# A nanobody on the helical face of an HPt domain

The target here is a bacterial HPt domain-containing protein; domains of this family pass phosphoryl groups along bacterial signalling chains. The surface covered by the binder is mostly helical, and its character changes from one side to the other. One side is greasy, with the target's Leu12, Ile14, Leu18, Leu22, Ile25 and Phe26. The other is more mixed: His54, Phe55, Gly58, Ser59, Asn62 and Leu63, with Arg64 at the edge. The acidic Glu21 sits beside the greasy patch.

Target sequence: MQIDRARALQELGISEKLFNELLEIFIEQTESALKIFEETVYNKDYEEIRKNAHFIKGSAGNLRIDGIQGMAKEIERGAIEQQDIIVIKNNIGKLRVFFEEVKKEVSDG

The binder is a nanobody, a single antibody domain that grips mainly through three loops, CDR1 to CDR3. Residues are numbered sequentially along each chain, not by an antibody scheme.

Starting binder sequence: QVQLQESGGGLVQAGGSLRLSCAASGNDFSSYIMGWYRQAPGKEREFVAAIFRLGSARYADSVKGRFTISRDNAKNTVYLQMNSLKPEDTAVYYCASVGGEYWGQGTQVTVSS

This is the structural model for those sequences.
Amino acid sequence: MQIDRARALQELGISEKLFNELLEIFIEQTESALKIFEETVYNKDYEEIRKNAHFIKGSAGNLRIDGIQGMAKEIERGAIEQQDIIVIKNNIGKLRVFFEEVKKEVSDG
Amino acid sequence: QVQLQESGGGLVQAGGSLRLSCAASGNDFSSYIMGWYRQAPGKEREFVAAIFRLGSARYADSVKGRFTISRDNAKNTVYLQMNSLKPEDTAVYYCASVGGEYWGQGTQVTVSS
Repeated sequence: MQIDRARALQELGISEKLFNELLEIFIEQTESALKIFEETVYNKDYEEIRKNAHFIKGSAGNLRIDGIQGMAKEIERGAIEQQDIIVIKNNIGKLRVFFEEVKKEVSDG
Repeated sequence: QVQLQESGGGLVQAGGSLRLSCAASGNDFSSYIMGWYRQAPGKEREFVAAIFRLGSARYADSVKGRFTISRDNAKNTVYLQMNSLKPEDTAVYYCASVGGEYWGQGTQVTVSS
């Protein structure tokens, strides 16, 4: 389970309706960000990988989606350190898996 | 680390308008979902508005159609345009990252009838 709704609603101090609206925007923006990784990984553009990962990390953290936040933080760190691109690509794959779980949890509601 | 400073509060008559500003300093302001919260005397803090990096915004039902949140990422600034103000909008308004990691000091808005 990627989304602890009870915790998120309590910590954010917002209605469930508003939280769902924020999740919809988060999903759209994260889908776009994940597509950006395809080009930036291919080009080994570490600075763009870092910026993209940082964006996902910030928005996921705001919404208390800890799994996404943690994996995005790891990708960001790897880009800063110029990790082997294969390791970064593998971590992006794990991020995609977590993101698909988030999408399923939102749609199953 | 992000530091937040609100301005633009004051006294206004019902039906009037105010524009709040929130200046952010420090790293990575543009990565966060930013928002405004408010707290009236004797009440719990409540959400007012949120804005994503790319400008998508959402509002509490009580302010929809009257308040507009915006951001200027180049200036590290978030705004809250408050129109058609009502006495029940009286509160301390806080700029914050959504989820409360960073908070400003607050600015008082008082709406008189």

In the starting model, the binder's CDR1 met the mixed side: Asp28 and Ser31 hydrogen-bonded to the target's His54, and Ile33 nestled among Ser59, Asn62 and Leu63. From CDR2, Phe52 covered Leu22, Ile25, Phe26 and Gln29, Arg53 lay against Phe55, and Arg58 paired its charge with Glu21. In CDR3, the backbones of Val98 and Gly99 hydrogen-bonded to Asn62 and Arg64.

The structures and binding outcomes below are all computed, and only experiments could confirm them. Each mutant was compared with the running best, which at first was the starting binder.

## I33Q/S56F

The complex formed by the target and the binder bearing I33Q/S56F was predicted to be looser than with the running best, which stayed in place. Ile33 in CDR1 had touched the target's Ser59, Asn62 and Leu63, while Ser56 in CDR2 had touched Ile25. Neither new side chain could be placed reliably. Glutamine may not have fitted the space shaped around isoleucine, but the pair alone could not show which change did the harm.

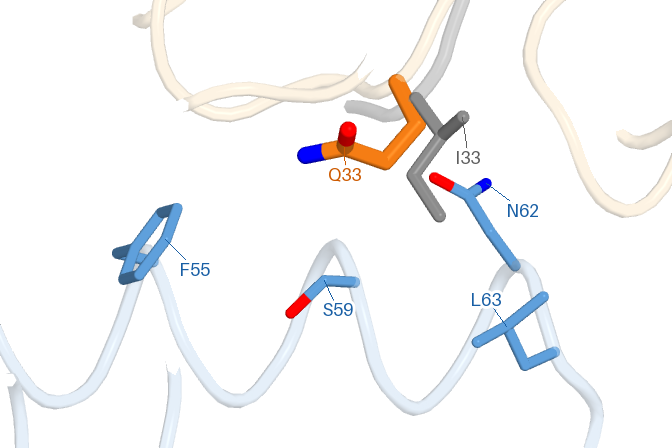
I33Q, laid onto the earlier design's pose, with the old side chain gray, the new one orange and the target's Phe55, Ser59, Asn62 and Leu63 blue. Only one of the repeated predictions is pictured each time, with dashes for its possible hydrogen bonds; the discussion ignores those that don't recur across predictions.

## F52S

In silico, the F52S mutant's affinity declined relative to the running best, so Phe52 was kept. This CDR2 residue had spread over the target's Leu22, Ile25, Phe26 and Gln29. The model gave no dependable position for the serine. A small, polar side chain probably could not replace the greasy cover of a large aromatic ring.

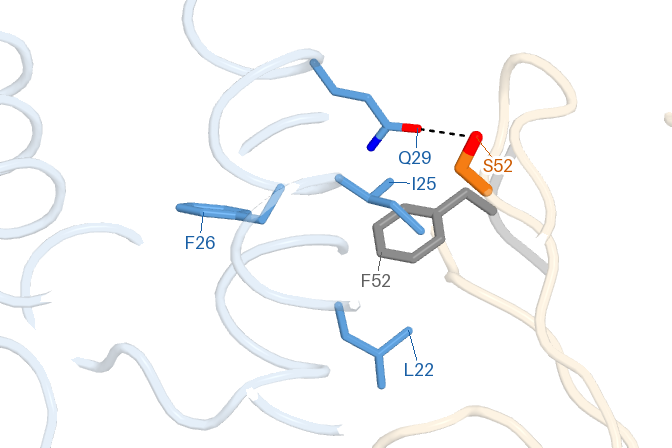
F52S beside the target's Leu22, Ile25, Phe26 and Gln29.

## S97Y/G100K

With S97Y/G100K, the binder was predicted to hold the target less firmly, and the running best was unchanged. Both positions are in CDR3. Ser97 had only grazed the target's Asn62, and Gly100 had made no lasting contact, so little was there to lose. The new residues' positions were uncertain. Two much bulkier side chains may have disturbed the loop, though the contacts did not settle this, or which change mattered more.

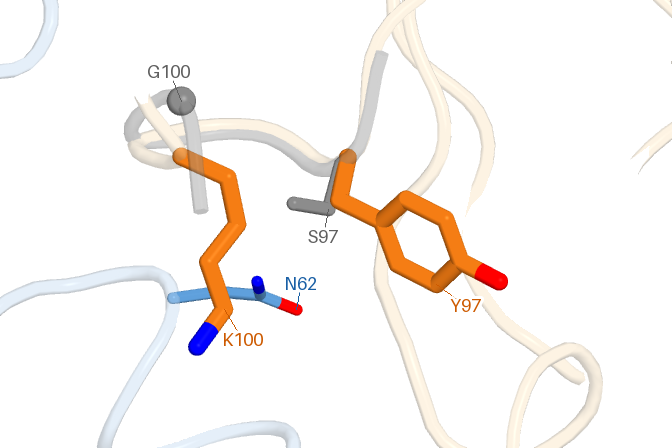
S97Y/G100K in CDR3, with the target's Asn62.

## R58M/V98Q

The predicted binding verdict for R58M/V98Q in the binder: worsened. The running best stood. Arg58 in CDR2 had reached the target's Leu18-side patch at Leu22 and Ile25 while forming a salt bridge with Glu21; Val98 in CDR3 had hydrogen-bonded to Asn62 through its backbone. Neither replacement was placed with confidence. Methionine carries no charge to pair with Glu21, a likely cost, but the effects of the two changes could not be separated.

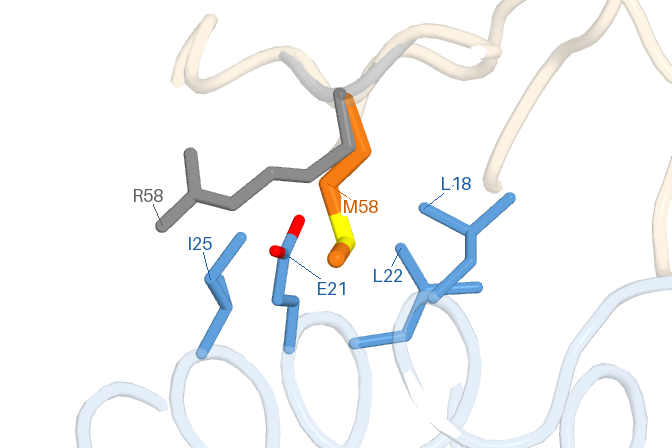
R58M, laid onto the earlier design's pose, near the target's Leu18, Glu21, Leu22 and Ile25.

## E101D

The interaction between the target and the E101D mutant was predicted to benefit, and this mutant became the running best. Glu101, at the end of CDR3, had made no lasting contact with the target. Asp101 formed a salt bridge with the target's Arg64. Both residues are acidic, so the gain probably came from aspartate's shorter side chain placing the same charge better.

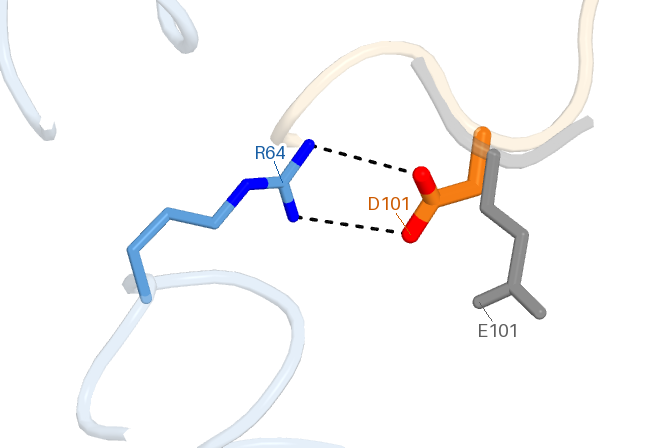
E101D facing the target's Arg64.

## R53Y

The complex formed by the target and the binder bearing R53Y was predicted to be about as tight as with the running best, which was retained. In CDR2, Arg53 had rested against the target's Phe55, and Tyr53 did the same. Arginine and tyrosine both have a flat group that can lie against an aromatic ring, which may be why the swap cost so little.

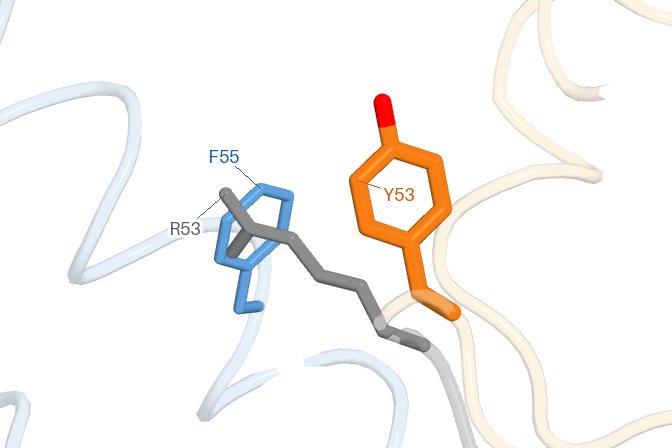
R53Y against the target's Phe55.

## D28G

In silico, the D28G mutant's affinity declined by a large margin, and the running best remained. Asp28 in CDR1 had both touched the target's His54 and hydrogen-bonded to it. Gly28 had no trustworthy placement. Glycine has no side chain with which to make that hydrogen bond, the simplest explanation for the loss.

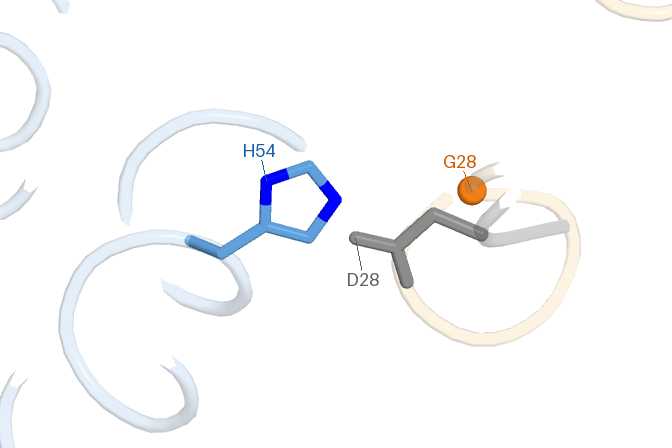
D28G near the target's His54.

## I33Q

With I33Q alone, the binder was predicted to hold the target less firmly, and Ile33 stayed. The isoleucine had sat among the target's Ser59, Asn62 and Leu63, with its backbone hydrogen-bonded to Asn62. The glutamine again had no settled pose. Here the change stood by itself, so it was harmful without S56F, probably because glutamine's shape and polarity suited the site poorly.

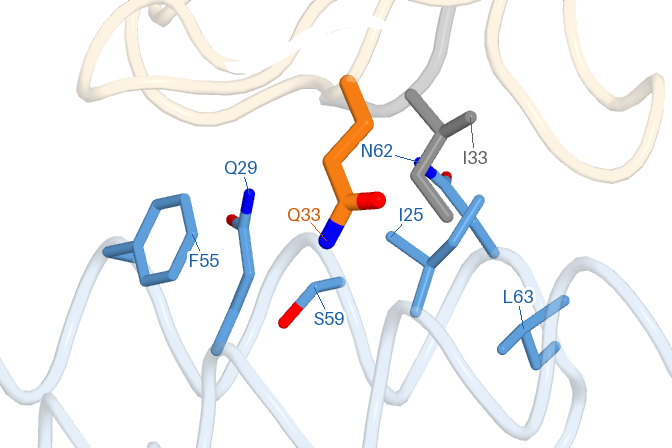
I33Q among the target's Ile25, Gln29, Phe55, Ser59, Asn62 and Leu63.

## I33L

The predicted binding verdict for I33L in the binder: much worse. The running best kept its isoleucine against the target's Ser59, Asn62 and Leu63. Leu33 could not be positioned reliably, even though leucine is as greasy as isoleucine and the same size. The difference lies in where the side chain branches, so the site may depend on shape as well as greasiness.

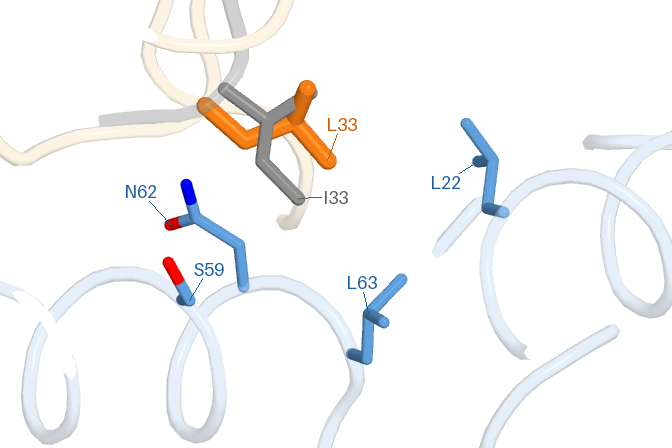
I33L near the target's Leu22, Ser59, Asn62 and Leu63.

## R53I

The interaction between the target and the R53I mutant was predicted to suffer, so Arg53 stayed. Ile53 still touched the target's Phe55, as arginine had. Elsewhere, however, the binder's Ile33 lost its contact with Ser59, and Val98 lost its backbone hydrogen bond to Asn62. Isoleucine lacks the flat group shared by arginine and tyrosine, and may have made a poorer partner for the ring.

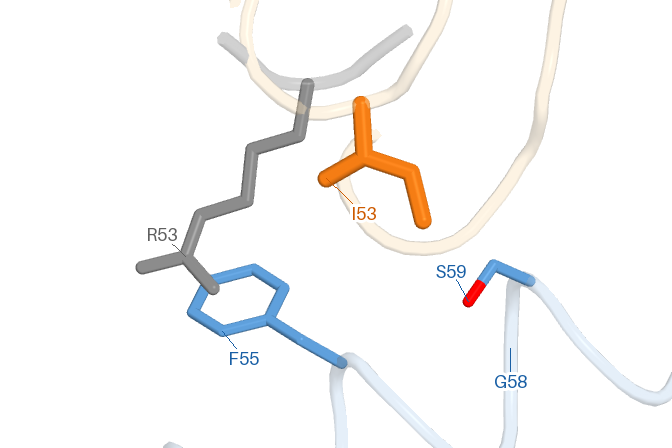
R53I with the target's Phe55, Gly58 and Ser59.

## S31L

The complex formed by the target and the binder bearing S31L was predicted to be looser than with the running best, which was kept. Ser31 in CDR1 had lain against the target's His54. No clear pose emerged for Leu31. A small, polar residue had given way to a bulky, greasy one beside a polar histidine, a plausible reason for the decline.

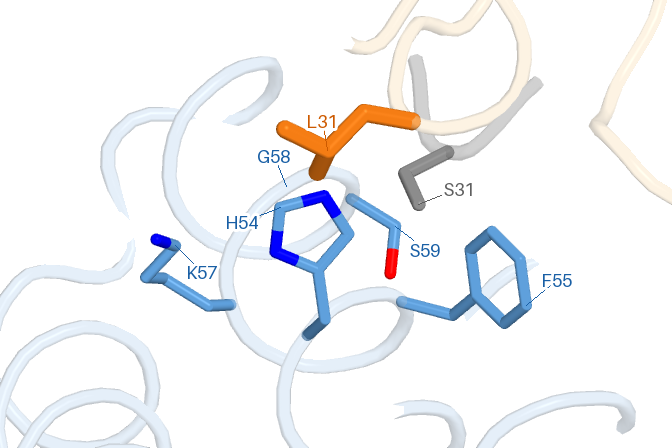
S31L with the target's His54, Phe55, Lys57, Gly58 and Ser59.

## G99D

In silico, the G99D mutant's affinity fell far below that of the running best, which did not change. Gly99 in CDR3 had used its backbone to hydrogen-bond to the target's Arg64. Asp99 had no dependable placement. An acid near an arginine might look attractive, but adding any side chain where glycine had none may have crowded the loop.

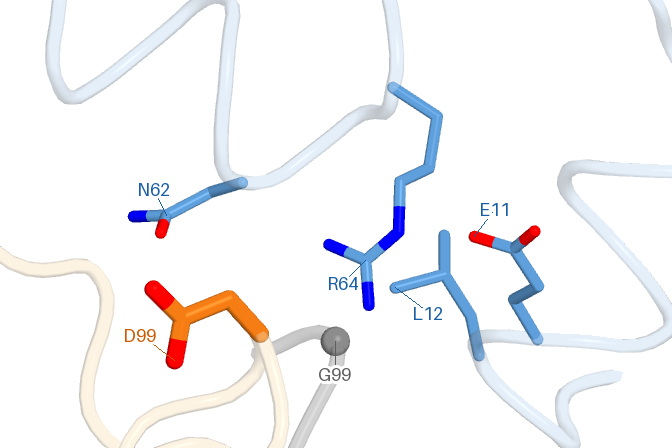
G99D near the target's Glu11, Leu12, Asn62 and Arg64.

## S56M/D101V

With S56M/D101V, the binder was predicted to hold the target less firmly, and the running best carried on. Met56 in CDR2 kept the contact with the target's Ile25 that Ser56 had made. In CDR3, Val101 made no lasting contact, whereas Asp101 had formed a salt bridge with Arg64. Losing that charge pair is a likely contributor, though the changes were not tested apart.

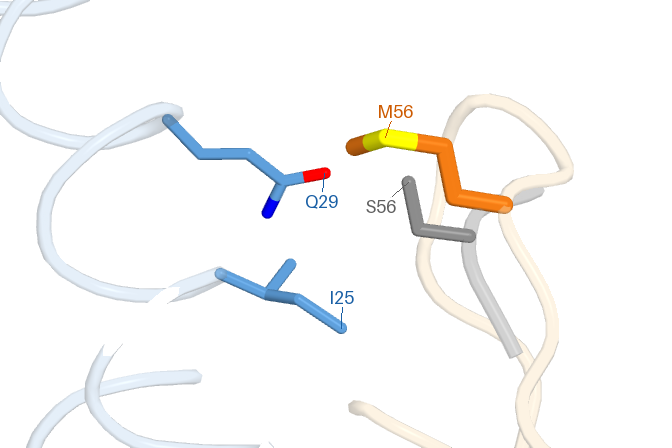
S56M near the target's Ile25 and Gln29.

## S56D/V98L

The predicted binding verdict for S56D/V98L in the binder: greatly improved. This mutant became the running best. Asp56 still touched the target's Ile25, as serine had. Leu98 kept Val98's contact with Leu12 and its backbone hydrogen bond to Asn62, and now touched Asn62 with its side chain too. The binder's Arg58 also gained contact with Leu18, while its Asp61 lost a salt bridge with Lys17. Leucine's extra length may have helped it cover more surface, but the credit could not be divided between the two changes.

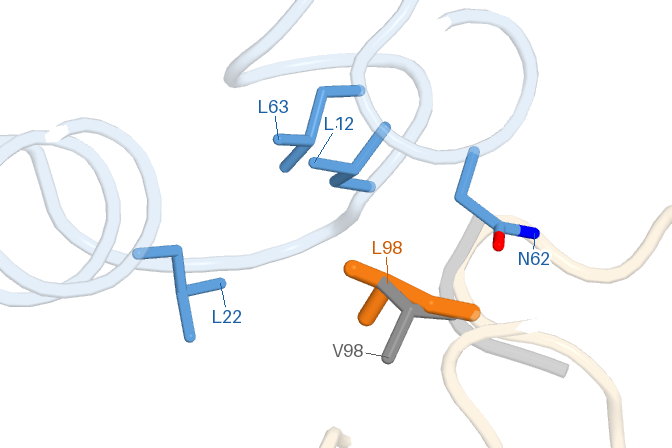
V98L with the target's Leu12, Leu22, Asn62 and Leu63.

## I33F

The interaction between the target and the I33F mutant was predicted to suffer badly, so Ile33 was retained. Phe33 kept contact with the target's Ser59 and Asn62, along with the backbone hydrogen bond to Asn62, but lost Leu63. The binder's Phe52 also let go of Phe26, and its Asp56 came close to the like-charged Glu28. The larger ring was probably too big for the space isoleucine had filled.

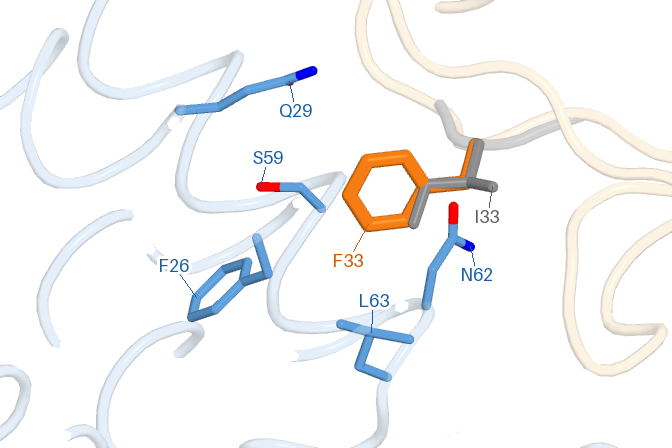
I33F with the target's Phe26, Gln29, Ser59, Asn62 and Leu63.

## D28N/R53E

The complex formed by the target and the binder bearing D28N/R53E was predicted to be looser than with the running best, which held its place. Asn28 still touched the target's His54 but no longer hydrogen-bonded to it, and Glu53 still touched Phe55. The lost hydrogen bond may have mattered, as may the swap of a positive charge for a negative one; the pair left their shares unresolved.

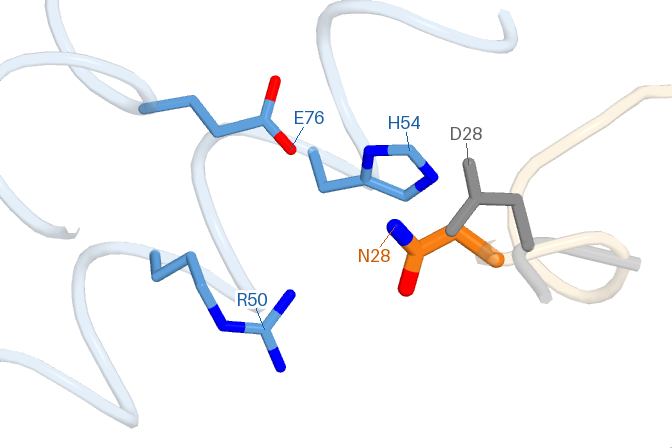
D28N with the target's Arg50, His54 and Glu76.

## L54I/D101E

In silico, the L54I/D101E mutant's affinity declined sharply relative to the running best, which went forward unaltered. Ile54 in CDR2 made firmer contact with the target's Gln29 than Leu54 had. Glu101, however, lost the salt bridge to Arg64, and the binder's Asp56 came near the like-charged Glu28. The longer acid probably placed its charge less well, although L54I may have contributed.

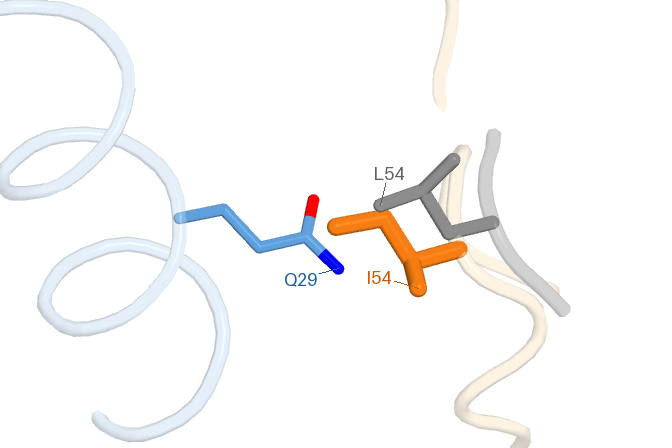
L54I beside the target's Gln29.

## S30D

With S30D, the binder was predicted to hold the target more firmly, and this mutant became the running best. Neither Ser30 nor Asp30, both in CDR1, made a lasting contact with the target. The change added a negative charge, but the contacts did not explain why that should help.

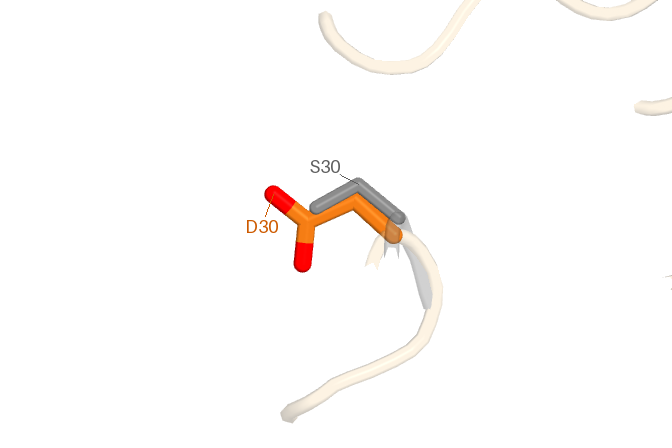
S30D in CDR1, with no target residue close enough to be drawn.

## I33M

The predicted binding verdict for I33M in the binder: far worse. Ile33 therefore kept its place beside the target's Ser59, Asn62 and Leu63. Met33 had no reliable pose. Methionine is greasy but longer and unbranched, so it probably could not fill the same space in the same way.

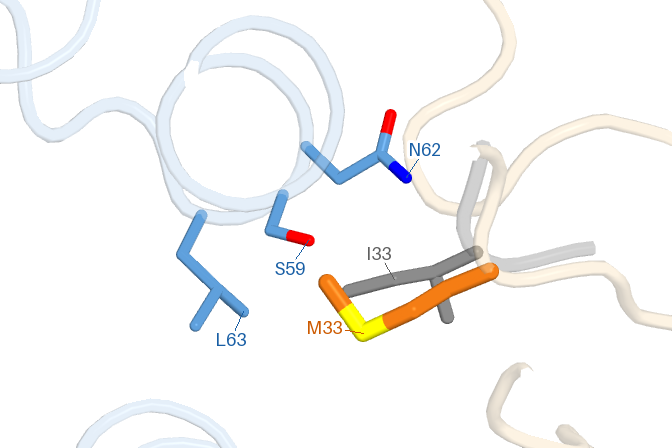
I33M near the target's Ser59, Asn62 and Leu63.

## The final binder

The overall best was the S30D mutant, which also carried E101D and S56D/V98L. Its affinity was predicted to be far better than the starting binder's.

Final binder sequence: QVQLQESGGGLVQAGGSLRLSCAASGNDFDSYIMGWYRQAPGKEREFVAAIFRLGDARYADSVKGRFTISRDNAKNTVYLQMNSLKPEDTAVYYCASLGGDYWGQGTQVTVSS

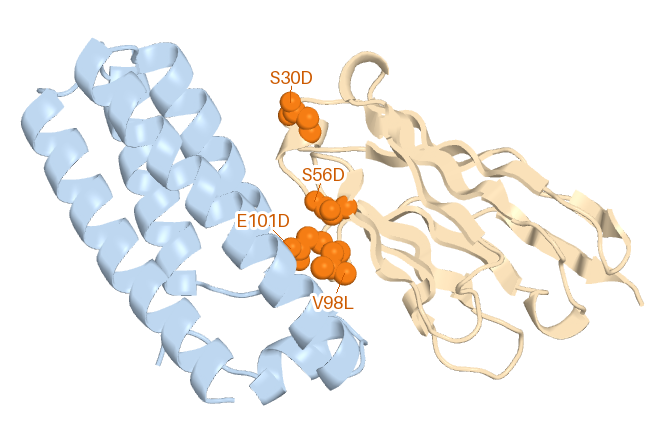
The whole final complex, with the target pale blue, the binder pale orange and the side chains that differ from the start shown as orange spheres.

## What this target wants from a binder

On the mixed side, the predictions favored isoleucine at binder position 33, against the target's Ser59, Asn62 and Leu63. Glutamine, leucine, phenylalanine and methionine all fared worse, so greasiness alone was not enough. Beside the target's His54, they favored an acid at 28 that could hydrogen-bond and a small, polar serine at 31. Glycine at 28 was very costly; asparagine was tried only alongside R53E.

Over the greasy patch, they favored a broad aromatic at 52, where serine was a poor substitute. Against the target's Phe55, arginine and tyrosine at 53 were about equal, and isoleucine was worse. Arginine at 58 paired with Glu21, but its value was tested only together with a change at 98.

In CDR3, they favored glycine at 99 and aspartate at 101, where the shorter acid reached the target's Arg64. Later losses of that salt bridge coincided with weaker predicted binding, though always with a second change present. Leucine at 98 and aspartate at 56 arrived together in a large predicted gain, so neither can claim it alone. Aspartate at 30 helped for reasons the contacts did not reveal.

The things to avoid, on these predictions, were reshaping the side chain at 33, removing the acid at 28, adding a side chain at 99 and trading the aromatic at 52 for something small and polar.